The target is a DUF6894 domain-containing protein, possibly just one domain of it: MPRYHFDLVDSKTVADEGGAELPDDIMALDVAEEIARRLLAERPELRNRHFSILVTNEEGEEIGKVPLDVLH

The starting binder is a nanobody (VHH) of 122 residues: EVQLVESGGRLVRTGGSLRLSCAASGFTSSIFYMGWFRQAPGKEREVVAAINKSSGHTWHADSVKGRFTISRDNAKNTVYLQMNSLKPEDTAVYYCAATVDYDFSEDAIDYWGQGTQVTVSS

Predicted starting complex, target first:
């Protein structure tokens, strides 16, 4: 089962949010949204700071980004 | 504190259909993913299908796409696996699985059911 990595990113920073073994890219993006929601619930100061959750695969390829600013 | 109970496994003929059920009880609000694994004799347990409890997004292994469908009834805390066009290679013990985390690898599963045997004869 493929492994994915998740980072909280903006224009200048990268913070490691861990990884997970997930069946495909679509589920990895689903997880990224959940990570973003949990981060906003725990750290509301991240709202409106232009952060995203960056999803990469084990080969280092970017799967996508989930912006925190569009979650509610 | 979460209990998973599977039902529905039985002997069926090649080409037949079967529906498995998994009822969850206890502290089910913590569950993020539910799904099905299977273990054929002499093989490692493998993921078959998964569903995000909140979004309803589903995933199916390539070996079962178009034949198996995972679904949910959140009011009953139950997931189903509809299995159509069954083949002898689908013979396995099918396990319901749930996780409170987003990792769905076998090692990350928080709760397992007891397993239900599905046997597909020629």
């Amino acid at each position: 089962m493929p492994r994915y990595h998740f980072d909280l990113v903006d224009s200048k920073t990268v913070a490691d949010e861990g990884g997970a073994e997930l069946p495909d890219d679509i589920m990895a993006l689903d997880v990224a949204e959940e990570i973003a929601r949990r981060l906003l619930a725990e750290r509301p100061e991240l709202r409106n700071r232009h952060f995203s959750i960056l999803v990469t695969n084990e080969e280092g390829e970017e799967i996508g980004k989930v912006p925190l600013d569009v979650l509610h | 504190e979460v209990q998973l109970v599977e039902s529905g496994g039985r002997l069926v003929r090649t080409g037949g259909s079967l529906r498995l059920s998994c009822a969850a009880s206890g502290f089910t609000s913590s569950i993020f993913y539910m799904g099905w694994f299977r273990q054929a004799p002499g093989k490692e347990r493998e993921v078959v299908a998964a569903i995000n409890k909140s979004s309803g997004h589903t995933w199916h292994a390539d070996s079962v796409k178009g034949r198996f469908t995972i679904s949910r009834d959140n009011a009953k805390n139950t997931v189903y696996l509809q299995m159509n066009s069954l083949k002898p290679e689908d013979t396995a013990v099918y396990y319901c699985a749930a996780t409170v985390d987003y990792d769905f690898s076998e090692d990350a599963i928080d709760y397992w059911g007891q397993g239900t045997q599905v046997t597909v004869s020629s």

Numbering is sequential along each chain, not by an antibody scheme. The site on the target includes the helical residues Ile26, Met27, Asp30, Val31, Glu34, Ile35 and Arg38, the strand residues Ala20 and Glu21, and the loop residues Met1, Leu22 and Pro23.

All structures and outcomes here are computed predictions, unverified by experiment. Each mutant is made from and compared with the template, meaning the best design so far. The first template is the starting binder, which cannot be placed on the target with confidence.

## Mutant 1: positions 33, 59, 103 and 104

The binder with lysine in place of Tyr33, tyrosine in place of Trp59, serine in place of Asp103 and histidine in place of Phe104 is predicted to bind less strongly than the template. Neither has a reliable pose, so contacts cannot explain the difference. The template stays.

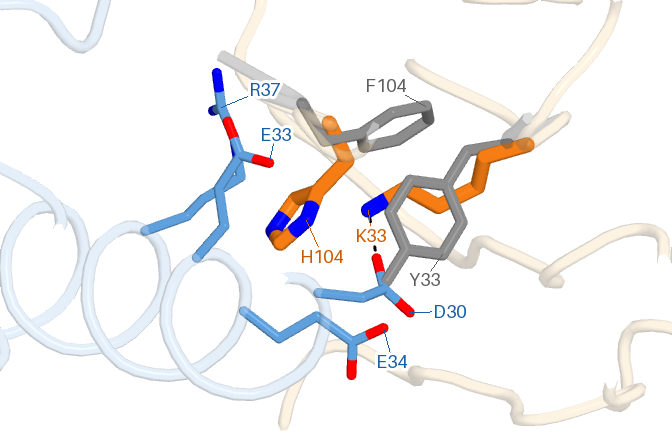
Lysine in place of Tyr33 and histidine in place of Phe104, with the old binder laid onto the new pose, old side chains gray, new ones orange, and target Asp30, Glu33, Glu34 and Arg37 blue. Throughout, dashed lines are the polar contacts of just the one model drawn; a bond that most other predictions lack is treated as absent in the text.

## Mutant 2: position 52

If histidine is introduced in place of Asn52 in CDR2, little change in binding is predicted. The binder's placement remains uncertain, leaving no contacts to compare, and the swap is not kept.

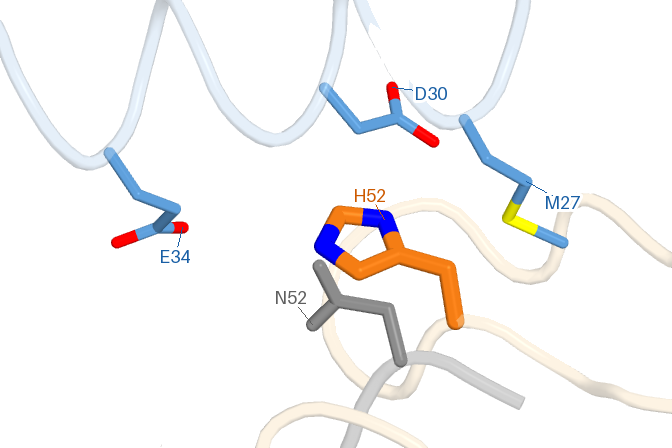
Histidine in place of Asn52, with target Met27, Asp30 and Glu34.

## Mutant 3: position 103

With serine in place of Asp103 in CDR3, predicted binding rises. A defined pose appears, in which Ser103 rests against target Ala20 and Glu21 and hydrogen-bonds to the Glu21 backbone. Aspartate may have been repelled by that glutamate, whereas a small, neutral hydroxyl can approach the strand. This mutant becomes the template.

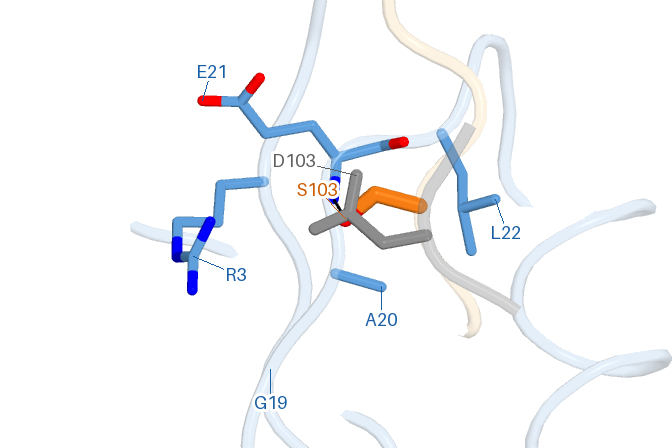
Serine in place of Asp103, with target Ala20, Glu21 and Leu22.

## Mutant 4: position 59

Affinity with asparagine in place of Trp59 in CDR2 is estimated to be lower than the template's. The tryptophan lies against target Pro23, Asp24 and Met27 and hydrogen-bonds to Asp24. The mutant docks differently, with Asn59 meeting target Val70 and Leu71, which suggests that the broad ring helps anchor the earlier pose. Trp59 stays.

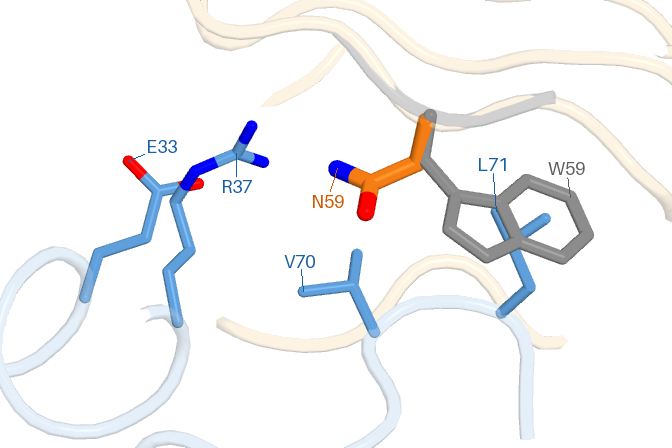
Asparagine in place of Trp59, with the old binder laid onto the new pose beside target Glu33, Arg37, Val70 and Leu71.

## Mutant 5: position 50

The mutant with phenylalanine in place of Ala50 in CDR2 is expected to bind far more strongly. Alanine reaches only target Met27, while the ring also reaches Met1 and Pro23, plausibly covering a nonpolar patch too wide for a methyl group.

The pose shifts as well. Binder Phe32 now meets target Val31, binder His57 meets Ile26, and binder Ser55 hydrogen-bonds to Asp30. In exchange, binder Tyr33 loses its hydrogen bond to Asp30 and its close fit against Val31, and binder Val47 leaves Met1. Phe50 joins Ser103 in the template.

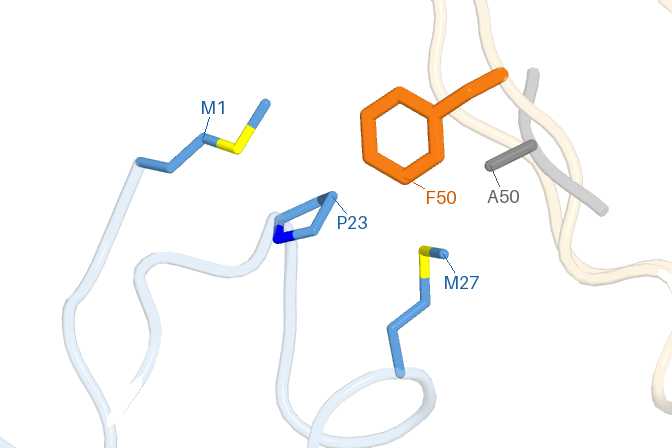
Phenylalanine in place of Ala50, with target Met1, Pro23 and Met27.

## Mutant 6: position 33

If serine is introduced in place of Tyr33 in CDR1, binding is expected to suffer. Tyrosine only grazes target Leu22, Met27 and Val31, but serine makes no lasting contact at all. Even a loosely fitted ring may usefully shield these nonpolar residues. Binder His57 gains packing against target Asp30, apparently too little to compensate, and the swap is dropped.

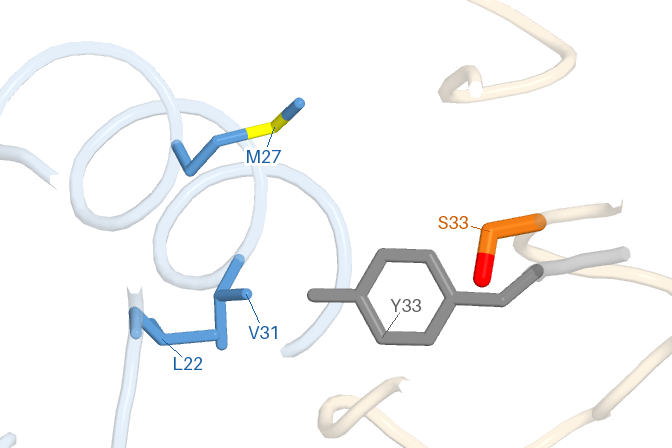
Serine in place of Tyr33, with target Leu22, Met27 and Val31.

## Mutant 7: positions 32, 59, 102 and 103

With tyrosine in place of both Phe32 and Trp59, glutamate in place of Tyr102 and isoleucine in place of Ser103, predicted binding falls sharply. In the template, Tyr102 spans target Val31, Glu34, Ile35 and Arg38, and Phe32 shares the first two. The mutant has no dependable pose. A glutamate near Glu34 could be repelled, but the four swaps cannot be separated, and none is kept.

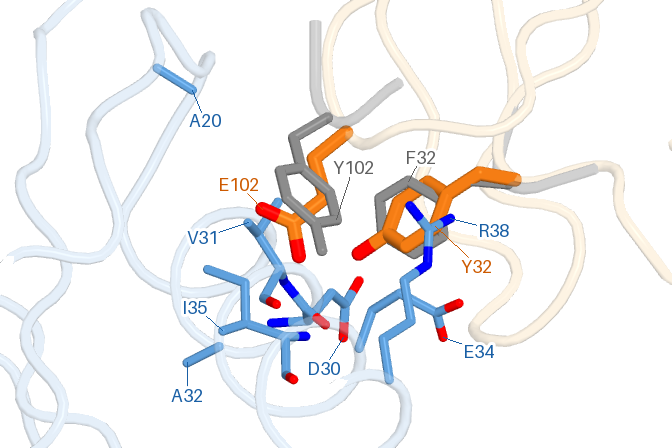
Glutamate in place of Tyr102 and tyrosine in place of Phe32, laid onto the earlier design's pose beside target Val31, Glu34, Ile35 and Arg38.

## Mutant 8: position 100

Affinity with leucine in place of Val100 in CDR3 is estimated to be close to the template's. Both residues hydrogen-bond to target Arg38 through their backbone, which probably explains why a similar side chain makes little difference. Val100 stays.

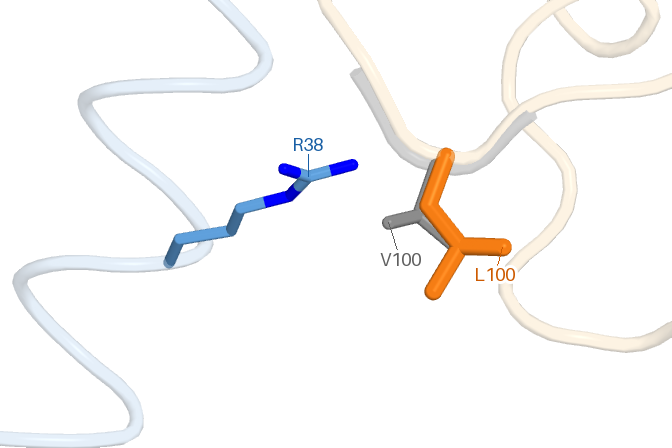
Leucine in place of Val100, with target Arg38.

## Mutant 9: positions 32, 52, 57 and 58

The mutant with tyrosine in place of Phe32, arginine in place of Asn52, asparagine in place of His57 and tyrosine in place of Thr58 is predicted to bind far less strongly. The template's Asn52 and His57 both hydrogen-bond to target Asp30. His57 also leans on target Ile26 and Met27, and Thr58 brushes Met27. The mutant cannot be placed reliably. Disturbing the bonds around Asp30 is one possible cause, though no swap is isolated. The template stays.

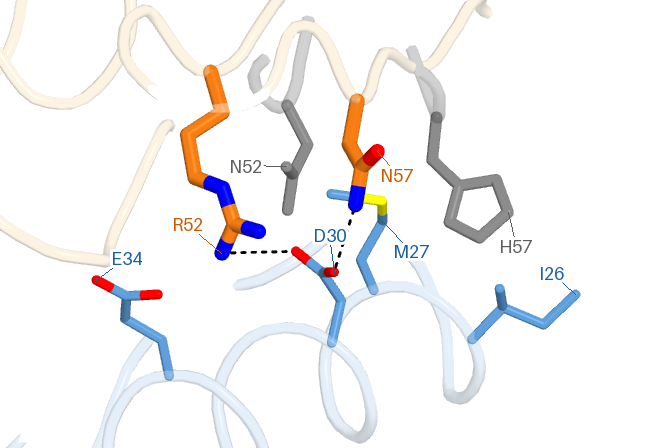
Arginine in place of Asn52 and asparagine in place of His57, with target Ile26, Met27, Asp30 and Glu34.

## Mutant 10: positions 32, 50, 100 and 103

If the binder takes tryptophan in place of Phe32, leucine in place of Phe50, aspartate in place of Val100 and tyrosine in place of Ser103, the predicted verdict is severe impairment. No clear pose remains. The swaps remove the ring covering target Met1, Pro23 and Met27 while altering residues that face the helix and strand, so the cause is unresolved. All are dropped.

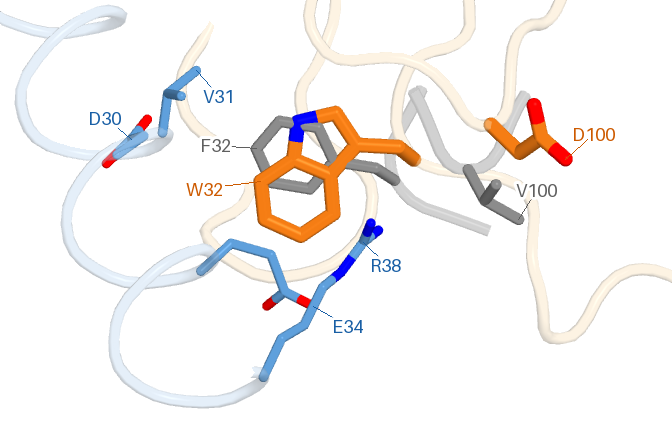
Tryptophan in place of Phe32 and aspartate in place of Val100, with target Asp30, Val31, Glu34 and Arg38.

## Mutant 11: position 102

With glutamine in place of Tyr102 in CDR3, modelled binding falls steeply. Tyrosine lies along target Val31, Glu34, Ile35 and Arg38, and this swap alone leaves the pose uncertain. A flexible amide presumably cannot match a flat ring at covering two nonpolar side chains and the carbon stems of two charged ones. Tyr102 stays.

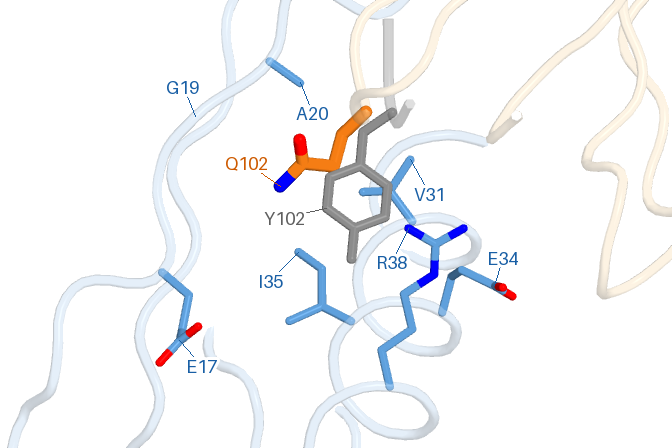
Glutamine in place of Tyr102, with target Val31, Glu34, Ile35 and Arg38.

## Mutant 12: position 32

Affinity with tryptophan in place of Phe32 in CDR1 is estimated to be far below the template's. Phenylalanine fits against target Val31 and Glu34, whereas the mutant finds no convincing pose. Room beside the helix may be limited, which would also fit the poor showing of the mutants carrying tyrosine here. The swap is dropped.

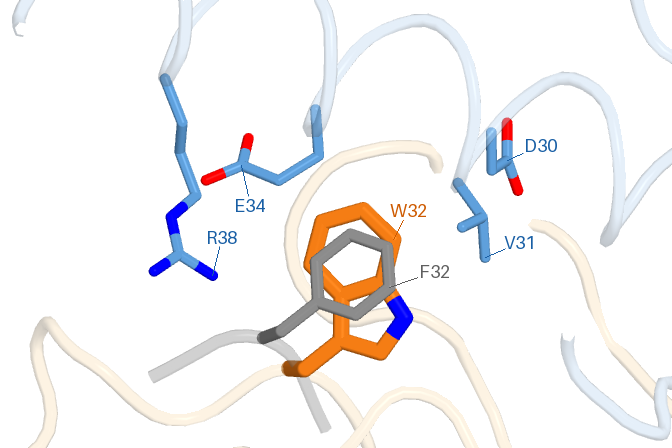
Tryptophan in place of Phe32, with target Asp30, Val31, Glu34 and Arg38.

## Mutant 13: position 59

The mutant with isoleucine in place of Trp59 is expected to bind much less strongly. In this template the tryptophan covers target Met1 and Pro23, and without it the binder's placement becomes doubtful. Both polar asparagine and nonpolar isoleucine fall short, so the ring's breadth and shape seem to matter beyond hydrophobicity alone. Trp59 stays.

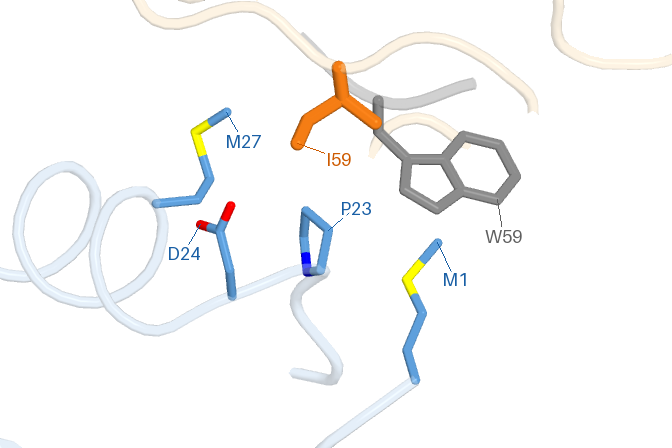
Isoleucine in place of Trp59, with target Met1, Pro23, Asp24 and Met27.

## Mutant 14: positions 32, 33, 54 and 101

If the binder takes leucine in place of Phe32, phenylalanine in place of Tyr33, lysine in place of Ser54 and glycine in place of Asp101, binding is expected to improve. Leu32 keeps the contact with target Glu34 but gives up Val31. Phe33 settles against target Leu22, Met27 and Val31, which tyrosine only skimmed. Lys54 in CDR2 lies against Glu34 and forms a salt bridge with it, where serine had no stable contact.

Position 101 has no steady target partner before or after, and the backbone of binder Ser30 gains a hydrogen bond to target Arg38. Closer nonpolar packing and the new charge pair may both help, but no single swap can be credited. All four enter the template.

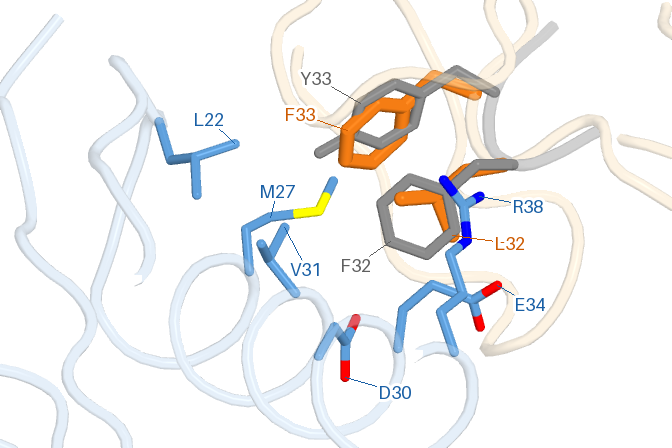
Leucine in place of Phe32 and phenylalanine in place of Tyr33, with target Leu22, Met27, Val31 and Glu34.

## Mutant 15: position 102

With threonine in place of Tyr102, predicted binding falls. Threonine still touches target Val31 but loses Glu34, Ile35 and Arg38, probably because it is too short to reach along the helix. Tyr102 stays.

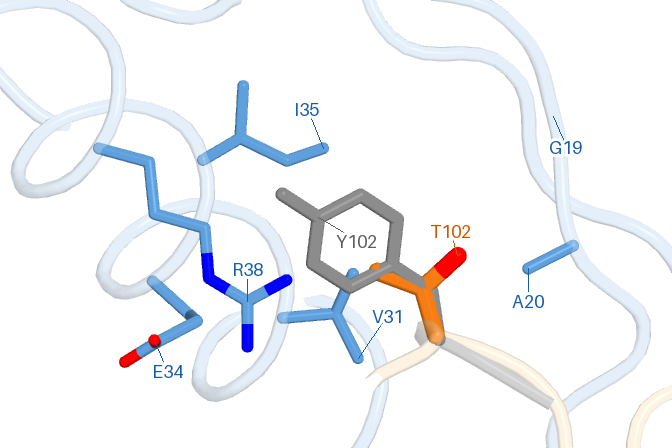
Threonine in place of Tyr102, with target Val31, Glu34, Ile35 and Arg38.

## Mutant 16: positions 30, 100, 102 and 103

Affinity with glycine in place of both Ser30 and Ser103, isoleucine in place of Val100 and phenylalanine in place of Tyr102 is estimated to be lower than the template's. Phe102 keeps tyrosine's partners, and Ile100 keeps the backbone bond to target Arg38. Gly30 loses its own bond to Arg38 and only brushes it, while light contact at position 103 moves from target Ala20 and Glu21 to Glu21 and Leu22. The lost bond or more flexible loops could be responsible, but neither is isolated. The template stays.

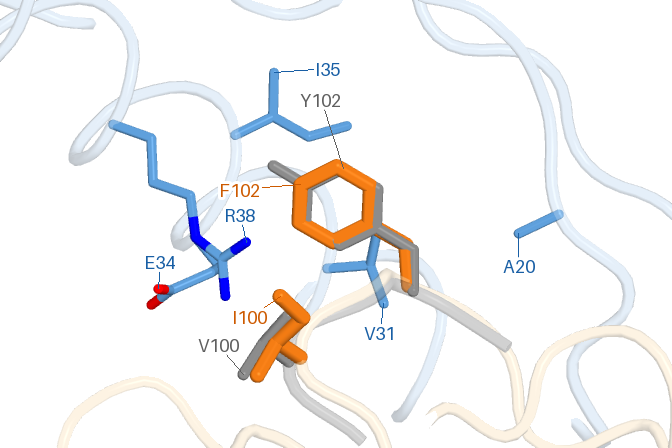
Phenylalanine in place of Tyr102 and isoleucine in place of Val100, with target Val31, Glu34, Ile35 and Arg38.

## What the target wants

The best design overall is mutant 14, predicted to bind far better than the start and modelled with a confident interface. It differs from the start by Leu32, Phe33, Phe50, Lys54, Gly101 and Ser103.

Its sequence is: EVQLVESGGRLVRTGGSLRLSCAASGFTSSILFMGWFRQAPGKEREVVAFINKKSGHTWHADSVKGRFTISRDNAKNTVYLQMNSLKPEDTAVYYCAATVGYSFSEDAIDYWGQGTQVTVSS

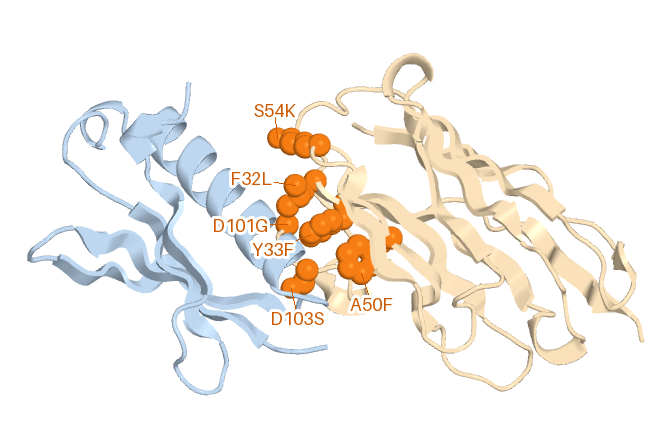
The whole final complex, with the target pale blue, the binder pale orange and side chains that differ from the start as orange spheres.

The predictions favor aromatic rings over the target's nonpolar surfaces. Binder Phe50 and Trp59 cover Met1 and Pro23, with Phe50 also reaching Met27. Binder Phe33 covers Leu22, Met27 and Val31, and binder Tyr102 lies along the helix from Val31 to Arg38.

Around these rings, the favored design gives the target's charges polar partners, although their individual worth is untested. Binder Asn52, Ser55 and His57 hydrogen-bond to Asp30, binder Lys54 pairs with Glu34, and the backbones of binder Ser30 and Val100 hold Arg38. Leucine appears to serve about as well as valine at position 100.

The predictions argue against smaller, nonaromatic side chains at binder positions 33, 50, 59 and 102. They also favor nothing bulkier than phenylalanine at position 32, and a small, neutral serine over aspartate at position 103, beside target Glu21.